Target, BMA-UBC-9: MSGGIAAGRLAEERKAWRKNHPFGFIAKPSSNPDGTRNLFIWECAIPGKKGTIWEGGLYKIRMQFKDDYPSTPPKCKFDPPLFHPNVYPSGTVCLSILDENKDWKPSISVRQLLIGIQDLLTNPNVDDPAQADAYQIYCQNRVEYEKRVRRQAQQFSAEIVQRQMLDN

Starting binder, a 71-residue minibinder: QEPKTLEEQLHDVINKEMTKAYEESGDGVDDDKTAKRILKAFRKHLKREGLLSPASIKLAKKQIKIFFTLF

Predicted structure:
Amino acid sequence: MSGGIAAGRLAEERKAWRKNHPFGFIAKPSSNPDGTRNLFIWECAIPGKKGTIWEGGLYKIRMQFKDDYPSTPPKCKFDPPLFHPNVYPSGTVCLSILDENKDWKPSISVRQLLIGIQDLLTNPNVDDPAQADAYQIYCQNRVEYEKRVRRQAQQFSAEIVQRQMLDN
Amino acid sequence: QEPKTLEEQLHDVINKEMTKAYEESGDGVDDDKTAKRILKAFRKHLKREGLLSPASIKLAKKQIKIFFTLF
Repeated sequence: MSGGIAAGRLAEERKAWRKNHPFGFIAKPSSNPDGTRNLFIWECAIPGKKGTIWEGGLYKIRMQFKDDYPSTPPKCKFDPPLFHPNVYPSGTVCLSILDENKDWKPSISVRQLLIGIQDLLTNPNVDDPAQADAYQIYCQNRVEYEKRVRRQAQQFSAEIVQRQMLDN
Repeated sequence: QEPKTLEEQLHDVINKEMTKAYEESGDGVDDDKTAKRILKAFRKHLKREGLLSPASIKLAKKQIKIFFTLF
């Protein structure tokens, strides 16, 4: 029965999001087979920041919450995986505020997580390499890195991705 | 520095009206009623700004539908 602390907190996060979501972001609970909403899995999308090489892209990310949320952070996974130094080949985001042993705090909101991941896109952490390809290119050939990111933004254009999310 | 797009202006109206709806009704917010309020508020905004047109209303209806589908 989903009447516990995690379910209550997730209901409040959805309410807060509906009252005041940041422009361009999408965050919705997934649907169960019976048509009801599953608050423990959110299908989200993060826009690339205006004025950056990520601009124009809309990047799908799944947030999966455990029964002990908010004591533990959600697992955040780009699907499909992104070309980015701090994203594992699986799509999982490497970020200290998503790590219960580092900077996760129960007070961190879904809004703060999604904005924090958006900031990570633009500001890679060179101390936390998660995939070899993007990390090596970022460190060794910034012109090639930027080319790869701009091509990815075109691949995941906001128009295409928003349509995909509306169709599901 | 740059002026807000129509989409950004509508986004501000959506946030304001959703906040009002939750303040008035708590957990009992009626999405259909709120969607109509958002459109009415945005139409007034467009008229004040000299931006009211069939195109701007079509955009507003589309974006409001997207909001209630994805949020």

The site on the target includes a basic helical stretch (Arg14, Lys15, Trp17, Arg18, Lys19), the loop after it (Asn20 to Phe25), a strand (Ile26 to Lys28), and Met165 and Leu166 near the C-terminus. The starting binder lays its first helix along the target's loop and basic stretch, offers Asp27 and Asp31 to the positive charges, and brings its third helix against Ile26, Met165 and Leu166. Every structure and binding outcome described here comes from a prediction model, and none has been measured.

## Trial 1: Position 7

Glu7→Trp gives a predicted loss in binding. In the binder's first helix, Glu7 lies against the target's Phe23, and tryptophan does the same without finding another partner. Pairing aromatic rings can look attractive, but the contacts show no benefit and do not explain the loss. The starting design remains the best so far.

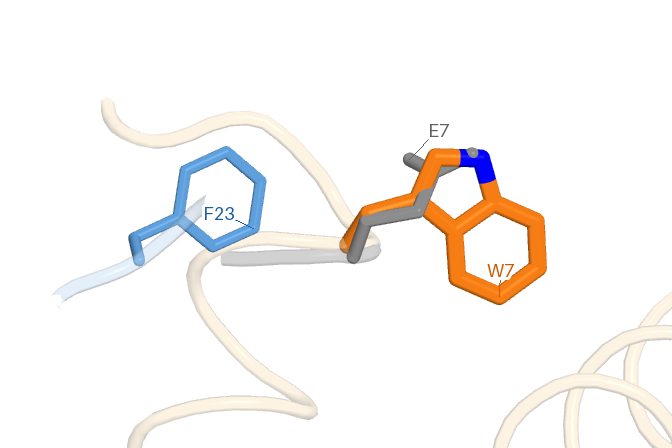
Glu7→Trp beside the target's Phe23, with the old side chain in gray, the new one in orange and target residues in blue. Each close-up shows one of several predicted models, with close polar atoms joined by dashes; a bond that most other predictions lack is treated as absent in the text.

## Trial 2: Positions 7 and 66

Glu7→Ala + Ile66→Trp leaves predicted binding about the same. Even alanine reaches the target's Phe23. In the third helix, Trp66 keeps isoleucine's contact with the target's Leu166, extends to Gln162 and hydrogen-bonds to Asp167, while the binder's Asn15 loses a hydrogen bond to His21. Gains and losses may cancel, and neither mutation is kept.

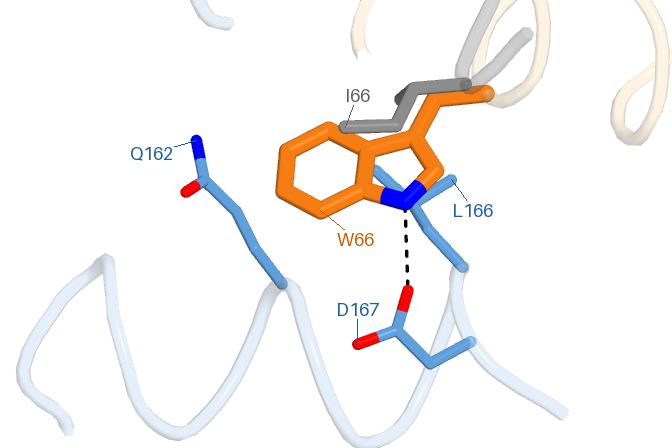
Ile66→Trp with the target's Gln162, Leu166 and Asp167.

## Trial 3: Position 15

With Asn15→Gln, the model finds the binder more likely to bind. This first-helix residue gives up asparagine's hydrogen bonds to the side chains of the target's Asn20 and His21. It retains the bond to the His21 backbone and now rests against Lys19 as well as Asn20.

The binder's His11 and Thr19 also lose hydrogen bonds to the target's backbone, so more hydrogen bonding is not the explanation. Glutamine's extra methylene may simply let the amide sit more comfortably against this loop. This becomes the best design so far.

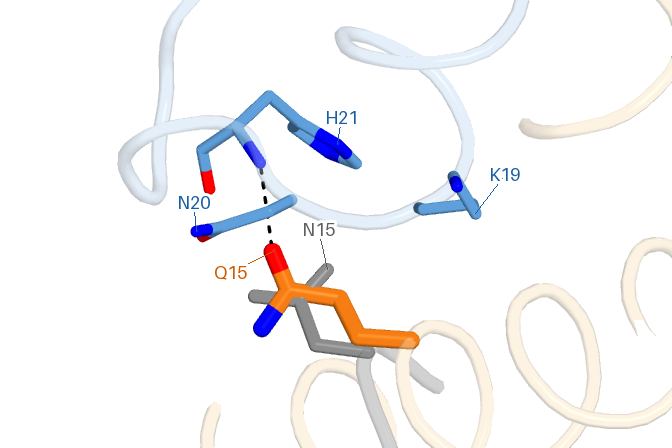
Asn15→Gln with the target's Lys19, Asn20 and His21.

## Trial 4: Position 68

Phe68→Tyr makes binding less likely, by the model. Both rings only graze the target's Arg18 from the third helix, with tyrosine also brushing Arg37. Nearby, the backbone of the binder's Phe71 loses its hydrogen bond to Arg18, which suggests that the added hydroxyl disturbs the end of the chain. Phe68 stays.

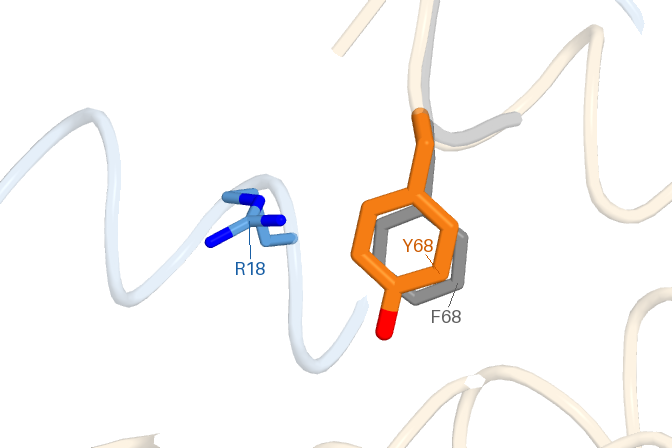
Phe68→Tyr near the target's Arg18.

## Trial 5: Position 16

Lys16→Glu brings no real change in predicted binding. Reversing a charge might seem useful opposite a basic site, but neither side chain at this first-helix position makes lasting contact with the target. The mutation is not carried forward.

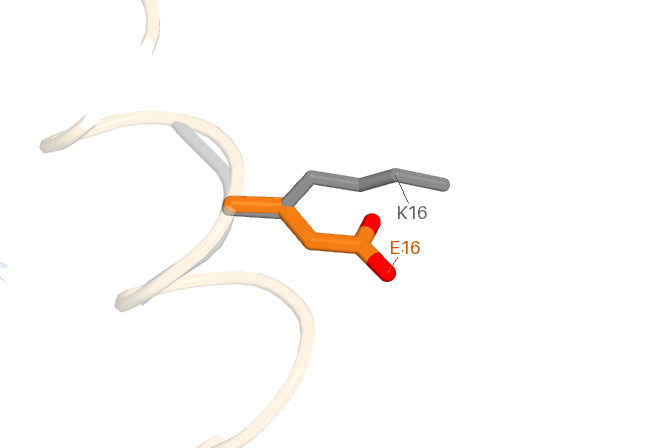
Lys16→Glu, with no target residue close enough to be drawn.

## Trial 6: Position 70

For Leu70→Met, the prediction is essentially unchanged. Near the end of the third helix, leucine nestles among the target's Ile26, Lys28, Met165 and Leu166. Methionine loses Lys28 but keeps the hydrophobic partners, so a flexible, nonpolar side chain of similar size appears to do the same job. Leu70 is retained.

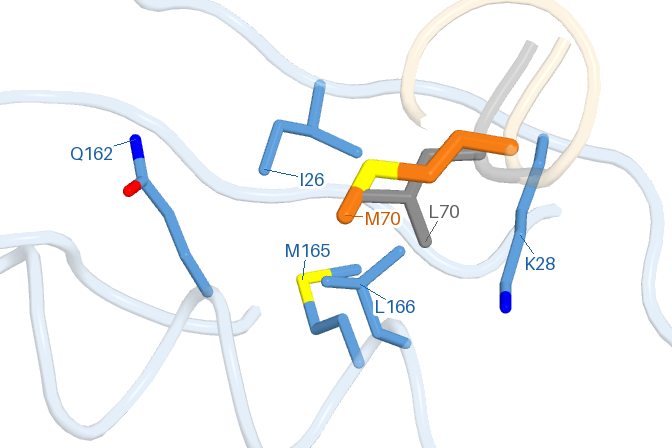
Leu70→Met among the target's Ile26, Lys28, Gln162, Met165 and Leu166.

## Trial 7: Positions 62 and 69

Lys62→Arg + Thr69→Arg produces a predicted gain. Both lie in the third helix, where position 62 has no stable target contact before or after. Arg69 preserves threonine's contact with the target's Leu166 and adds a hydrogen bond to that residue's backbone.

Arginine can lay its carbon chain against a nonpolar group while its tip donates to a carbonyl. That makes Arg69 the likelier contributor, although neither mutation is tested alone. Both join the best design so far.

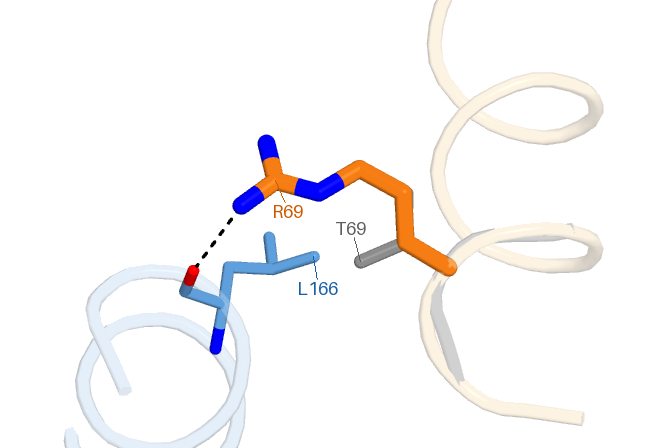
Thr69→Arg beside the target's Leu166.

## Trial 8: Positions 7 and 70

Glu7→Leu + Leu70→Val leads to a large predicted loss. Leu7 still meets the target's Phe23, but Val70 touches only Ile26 and Leu166, losing Met165 and Lys28. Valine is probably too short to span this hydrophobic patch, and its β-branching suits a helix less well. Leu7 may share the blame, and both mutations are dropped.

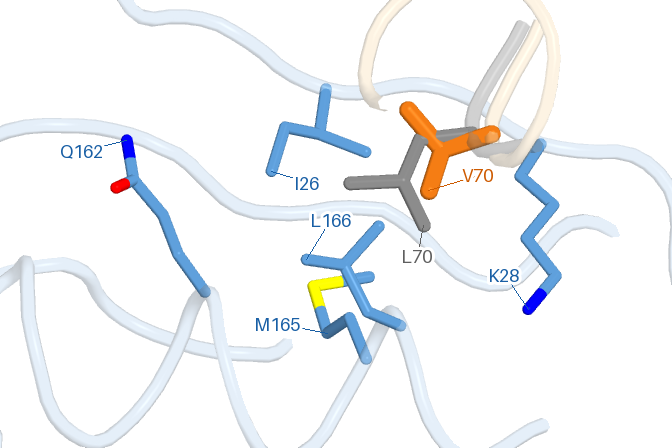
Leu70→Val among the target's Ile26, Lys28, Gln162, Met165 and Leu166.

## Trial 9: Positions 22 and 66

After Tyr22→Gln + Ile66→Asn, the binder is far less likely to bind, by the model. In the first helix, Tyr22 lies against the target's Lys15 and Lys19 and hydrogen-bonds to Arg18. Glutamine still touches both lysines but trades the Arg18 bond for one to the Lys15 backbone.

Asn66 remains against the target's Leu166, putting a polar amide where a hydrophobic side chain was. Either change could be costly, and neither is kept.

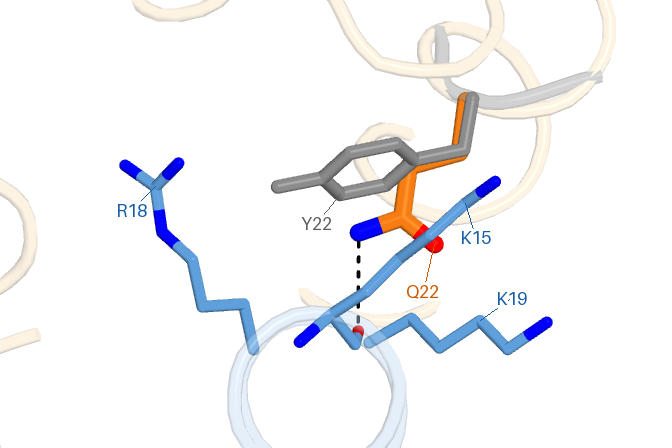
Tyr22→Gln with the target's Lys15, Arg18 and Lys19.

## Trial 10: Position 71

Phe71→Asn yields a predicted gain in binding. At the binder's C-terminus, phenylalanine sits against the target's Trp17, His21 and Ile26, while its backbone hydrogen-bonds to Arg14 and Arg18. Asparagine keeps those bonds and the Trp17 contact, and forms new hydrogen bonds to Trp17 and the Ala27 backbone. The backbone of the binder's Arg69 also gains a bond to the target's Lys28, which Leu70 no longer touches.

A spot that looks hydrophobic can still contain polar groups in need of partners. A small amide, able to both donate and accept, seems to suit them better than a ring. Asn71 is carried into the best design so far.

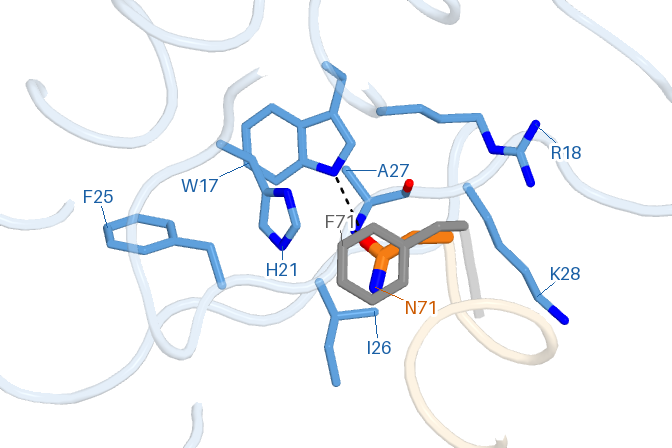
Phe71→Asn with the target's Trp17, Arg18, His21, Phe25, Ile26, Ala27 and Lys28.

## Trial 11: Positions 15 and 22

Gln15→Tyr + Tyr22→Trp results in a steep predicted loss. Tyr15 touches only the target's Asn20, giving up Lys19 and the hydrogen bond to the His21 backbone. Trp22 still meets the target's Lys15 and Lys19 but makes no bond to Arg18, and the binder's Asp27 loses its salt bridge to Lys15. The larger rings apparently cannot replace well-placed polar groups, though their separate effects are unknown. Both are set aside.

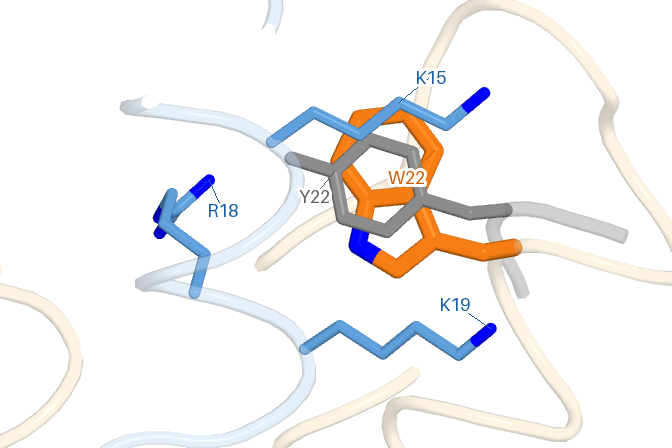
Tyr22→Trp with the target's Lys15, Arg18 and Lys19.

## Trial 12: Positions 31 and 70

Asp31→Glu + Leu70→Tyr makes the design much less likely to bind in the model. In the second helix, Glu31 preserves the salt bridge to the target's Arg18. Tyr70 touches Met165 and hydrogen-bonds to its backbone but leaves Ile26 and Leu166, while other third-helix residues pick up contacts with Leu166 and Gln162. This hints that the ring fits poorly and shifts the helix, although Glu31 cannot be cleared. Neither mutation is adopted.

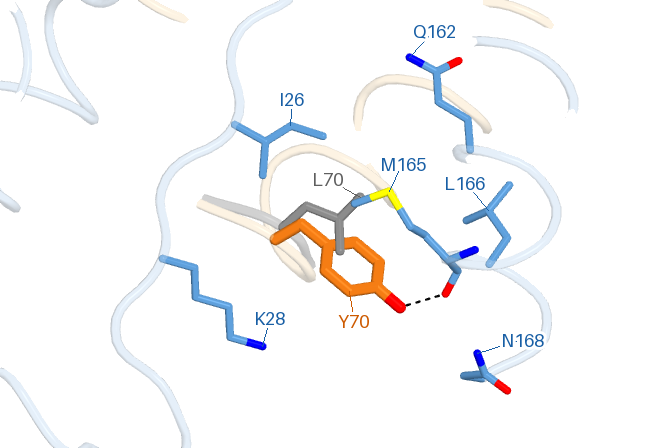
Leu70→Tyr with the target's Ile26, Lys28, Gln162, Met165, Leu166 and Asn168.

## Trial 13: Position 12

Asp12→Glu leaves the prediction roughly where it was. This first-helix position has no persistent target contact with either acid, so the extra length seems to have nothing to act on. Asp12 stays.

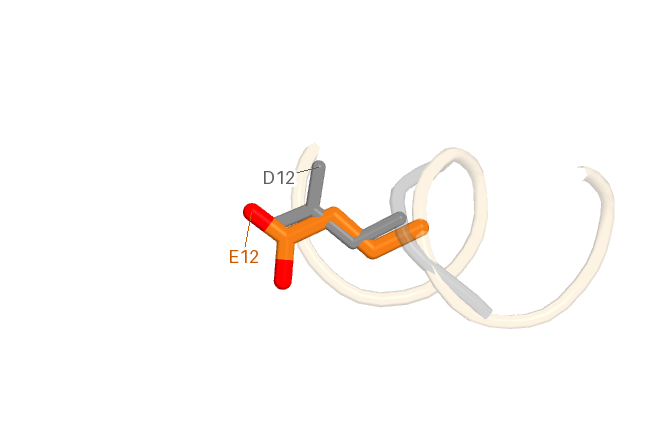
Asp12→Glu, with no target residue near enough to be shown.

## Trial 14: Positions 22 and 70

With Tyr22→Glu + Leu70→Phe comes a large predicted loss. Glu22 lies against the target's Lys15 and Lys19 but forms no salt bridge and loses the hydrogen bond to Arg18. Phe70 keeps the target's Met165 and Leu166 while losing Ile26. Two separate parts of the interface are altered, so the loss cannot be assigned to one, and the pair is discarded.

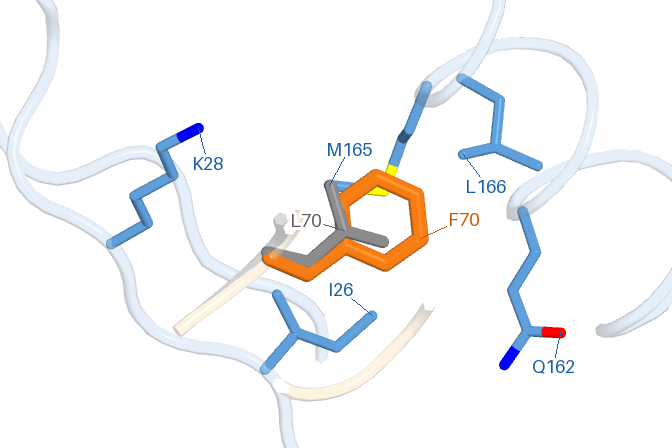
Leu70→Phe among the target's Ile26, Lys28, Gln162, Met165 and Leu166.

## Trial 15: Positions 22 and 63

Tyr22→Glu + Gln63→Val lowers the modelled likelihood of binding. Glu22 again touches the target's lysines without bonding to Arg18. In the third helix, Gln63 only skims the target's Phe23, and valine has no regular contact at all.

Position 22 is the more plausible cause, since opposite charges nearby do not guarantee a salt bridge. The loss is smaller than in trial 14, suggesting that Phe70 added to the cost there. Neither mutation is kept.

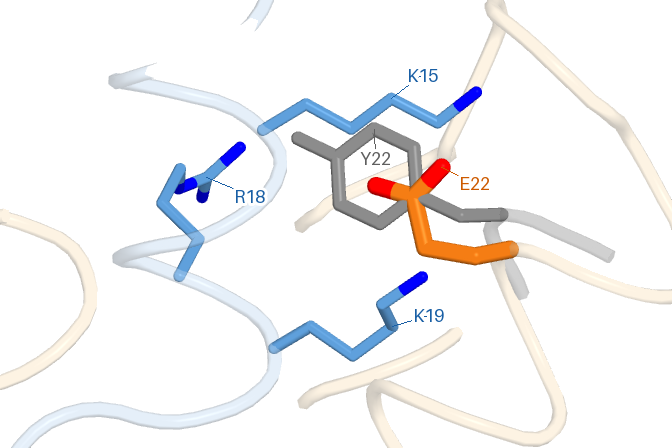
Tyr22→Glu with the target's Lys15, Arg18 and Lys19.

## Trial 16: Position 23

Glu23→Asp makes little difference to predicted binding. Although it directly follows Tyr22 in the binder's first helix, this position does not engage the target with either side chain. The best design so far keeps Glu23.

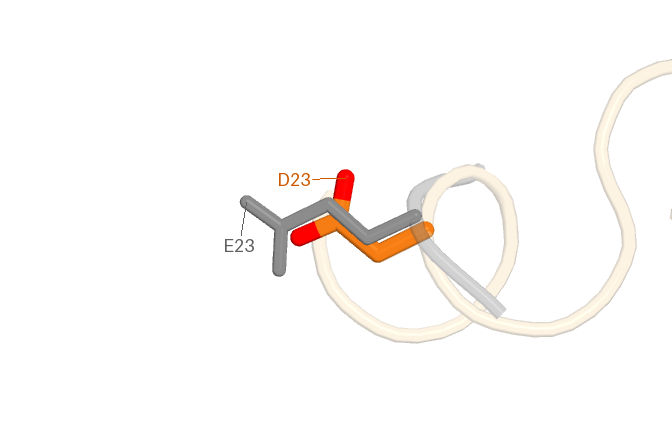
Glu23→Asp, with no target residue within drawing range.

## Trial 17: Position 18

For Met18→Asp, the model predicts a loss. In the first helix, methionine rests against the target's Arg18, and aspartate replaces that contact with a salt bridge. However, the binder's Tyr22 loses its hydrogen bond to Arg18 and its contact with Lys19, and Asp27 loses its bridge to Lys15.

The arginine already has an acidic partner in the binder's Asp31. Another may upset the surrounding arrangement while removing useful nonpolar cover. Met18 stays.

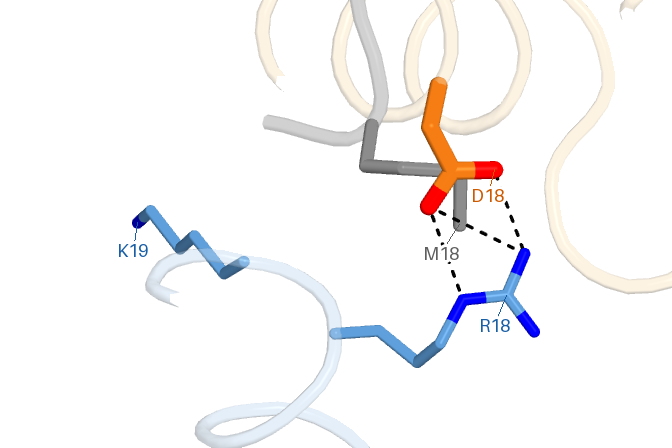
Met18→Asp with the target's Arg18 and Lys19.

## Trial 18: Position 27

Asp27→Gly is about neutral for predicted binding. Glycine removes the salt bridge between this binder loop and the target's Lys15 and puts no contact in its place. The bridge seems to contribute little, as is common when water competes for both charges. Its disappearance is therefore unlikely to explain trials 11 and 17. The mutation is not taken up.

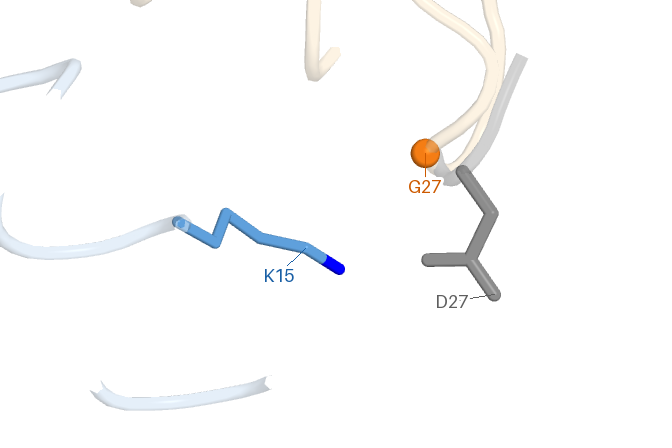
Asp27→Gly near the target's Lys15.

## Trial 19: Positions 8 and 70

Glu8→Arg + Leu70→Phe gives a design that is less likely to bind, by the model. In the first helix, Arg8 touches the target's Phe23 just as glutamate does. This time Phe70 keeps Ile26 and Met165 but loses Leu166, which also slips away from the binder's Arg69 and meets Lys65 instead. As in trial 14, the ring fails to cover the whole patch, though the charge reversal may also matter. Neither mutation is kept.

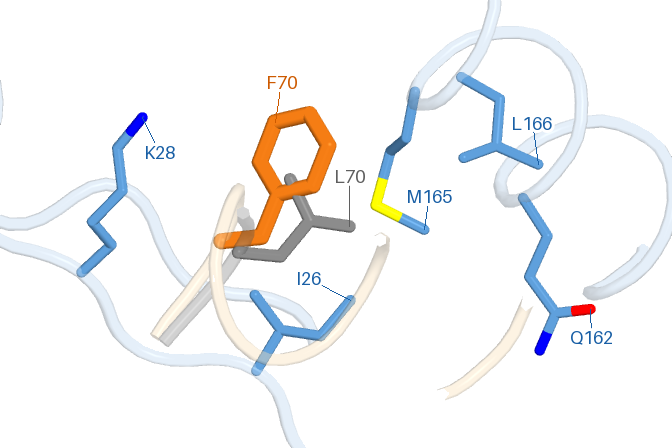
Leu70→Phe with the target's Ile26, Lys28, Gln162, Met165 and Leu166.

## The final design

The best design overall comes from trial 10 and carries Asn15→Gln + Lys62→Arg + Thr69→Arg + Phe71→Asn. The model rates it far more likely to bind than the starting design and is confident in its interface.

Final sequence: QEPKTLEEQLHDVIQKEMTKAYEESGDGVDDDKTAKRILKAFRKHLKREGLLSPASIKLAKRQIKIFFRLN

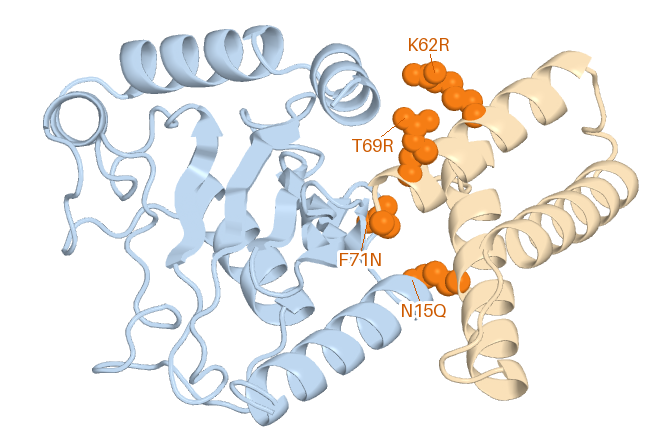
The final complex, with the target in pale blue, the binder in pale orange and side chains that differ from the start as orange spheres.

## What this target wants

At the binder's C-terminal end, the predictions favor a hydrophobic contact flanked by hydrogen bonds. Position 70 suits leucine or methionine, which span the target's Ile26, Met165 and Leu166. Position 71 prefers asparagine to phenylalanine, pairing with Trp17 and the Ala27 backbone while its own backbone engages Arg14 and Arg18. Arg69, tested only alongside Arg62, appears useful against Leu166.

Along the first helix, the predictions favor glutamine at 15 for the target's His21 backbone, and methionine at 18 and tyrosine at 22 around the target's Arg18. The binder's His11, Asp31 and Phe67 also engage His21 or Arg18 in the final model, but their importance is not tested in isolation. Binder positions 12, 16, 23 and 27 tolerate the substitutions tried.

The predictions argue against tryptophan at 7, aspartate at 18 and tyrosine at 68. They also discourage replacing Tyr22 or putting valine or an aromatic ring at 70, although that evidence comes from paired mutations. Across this site, they favor side chains that fit and preserve their neighbors' contacts over added bulk or added negative charge.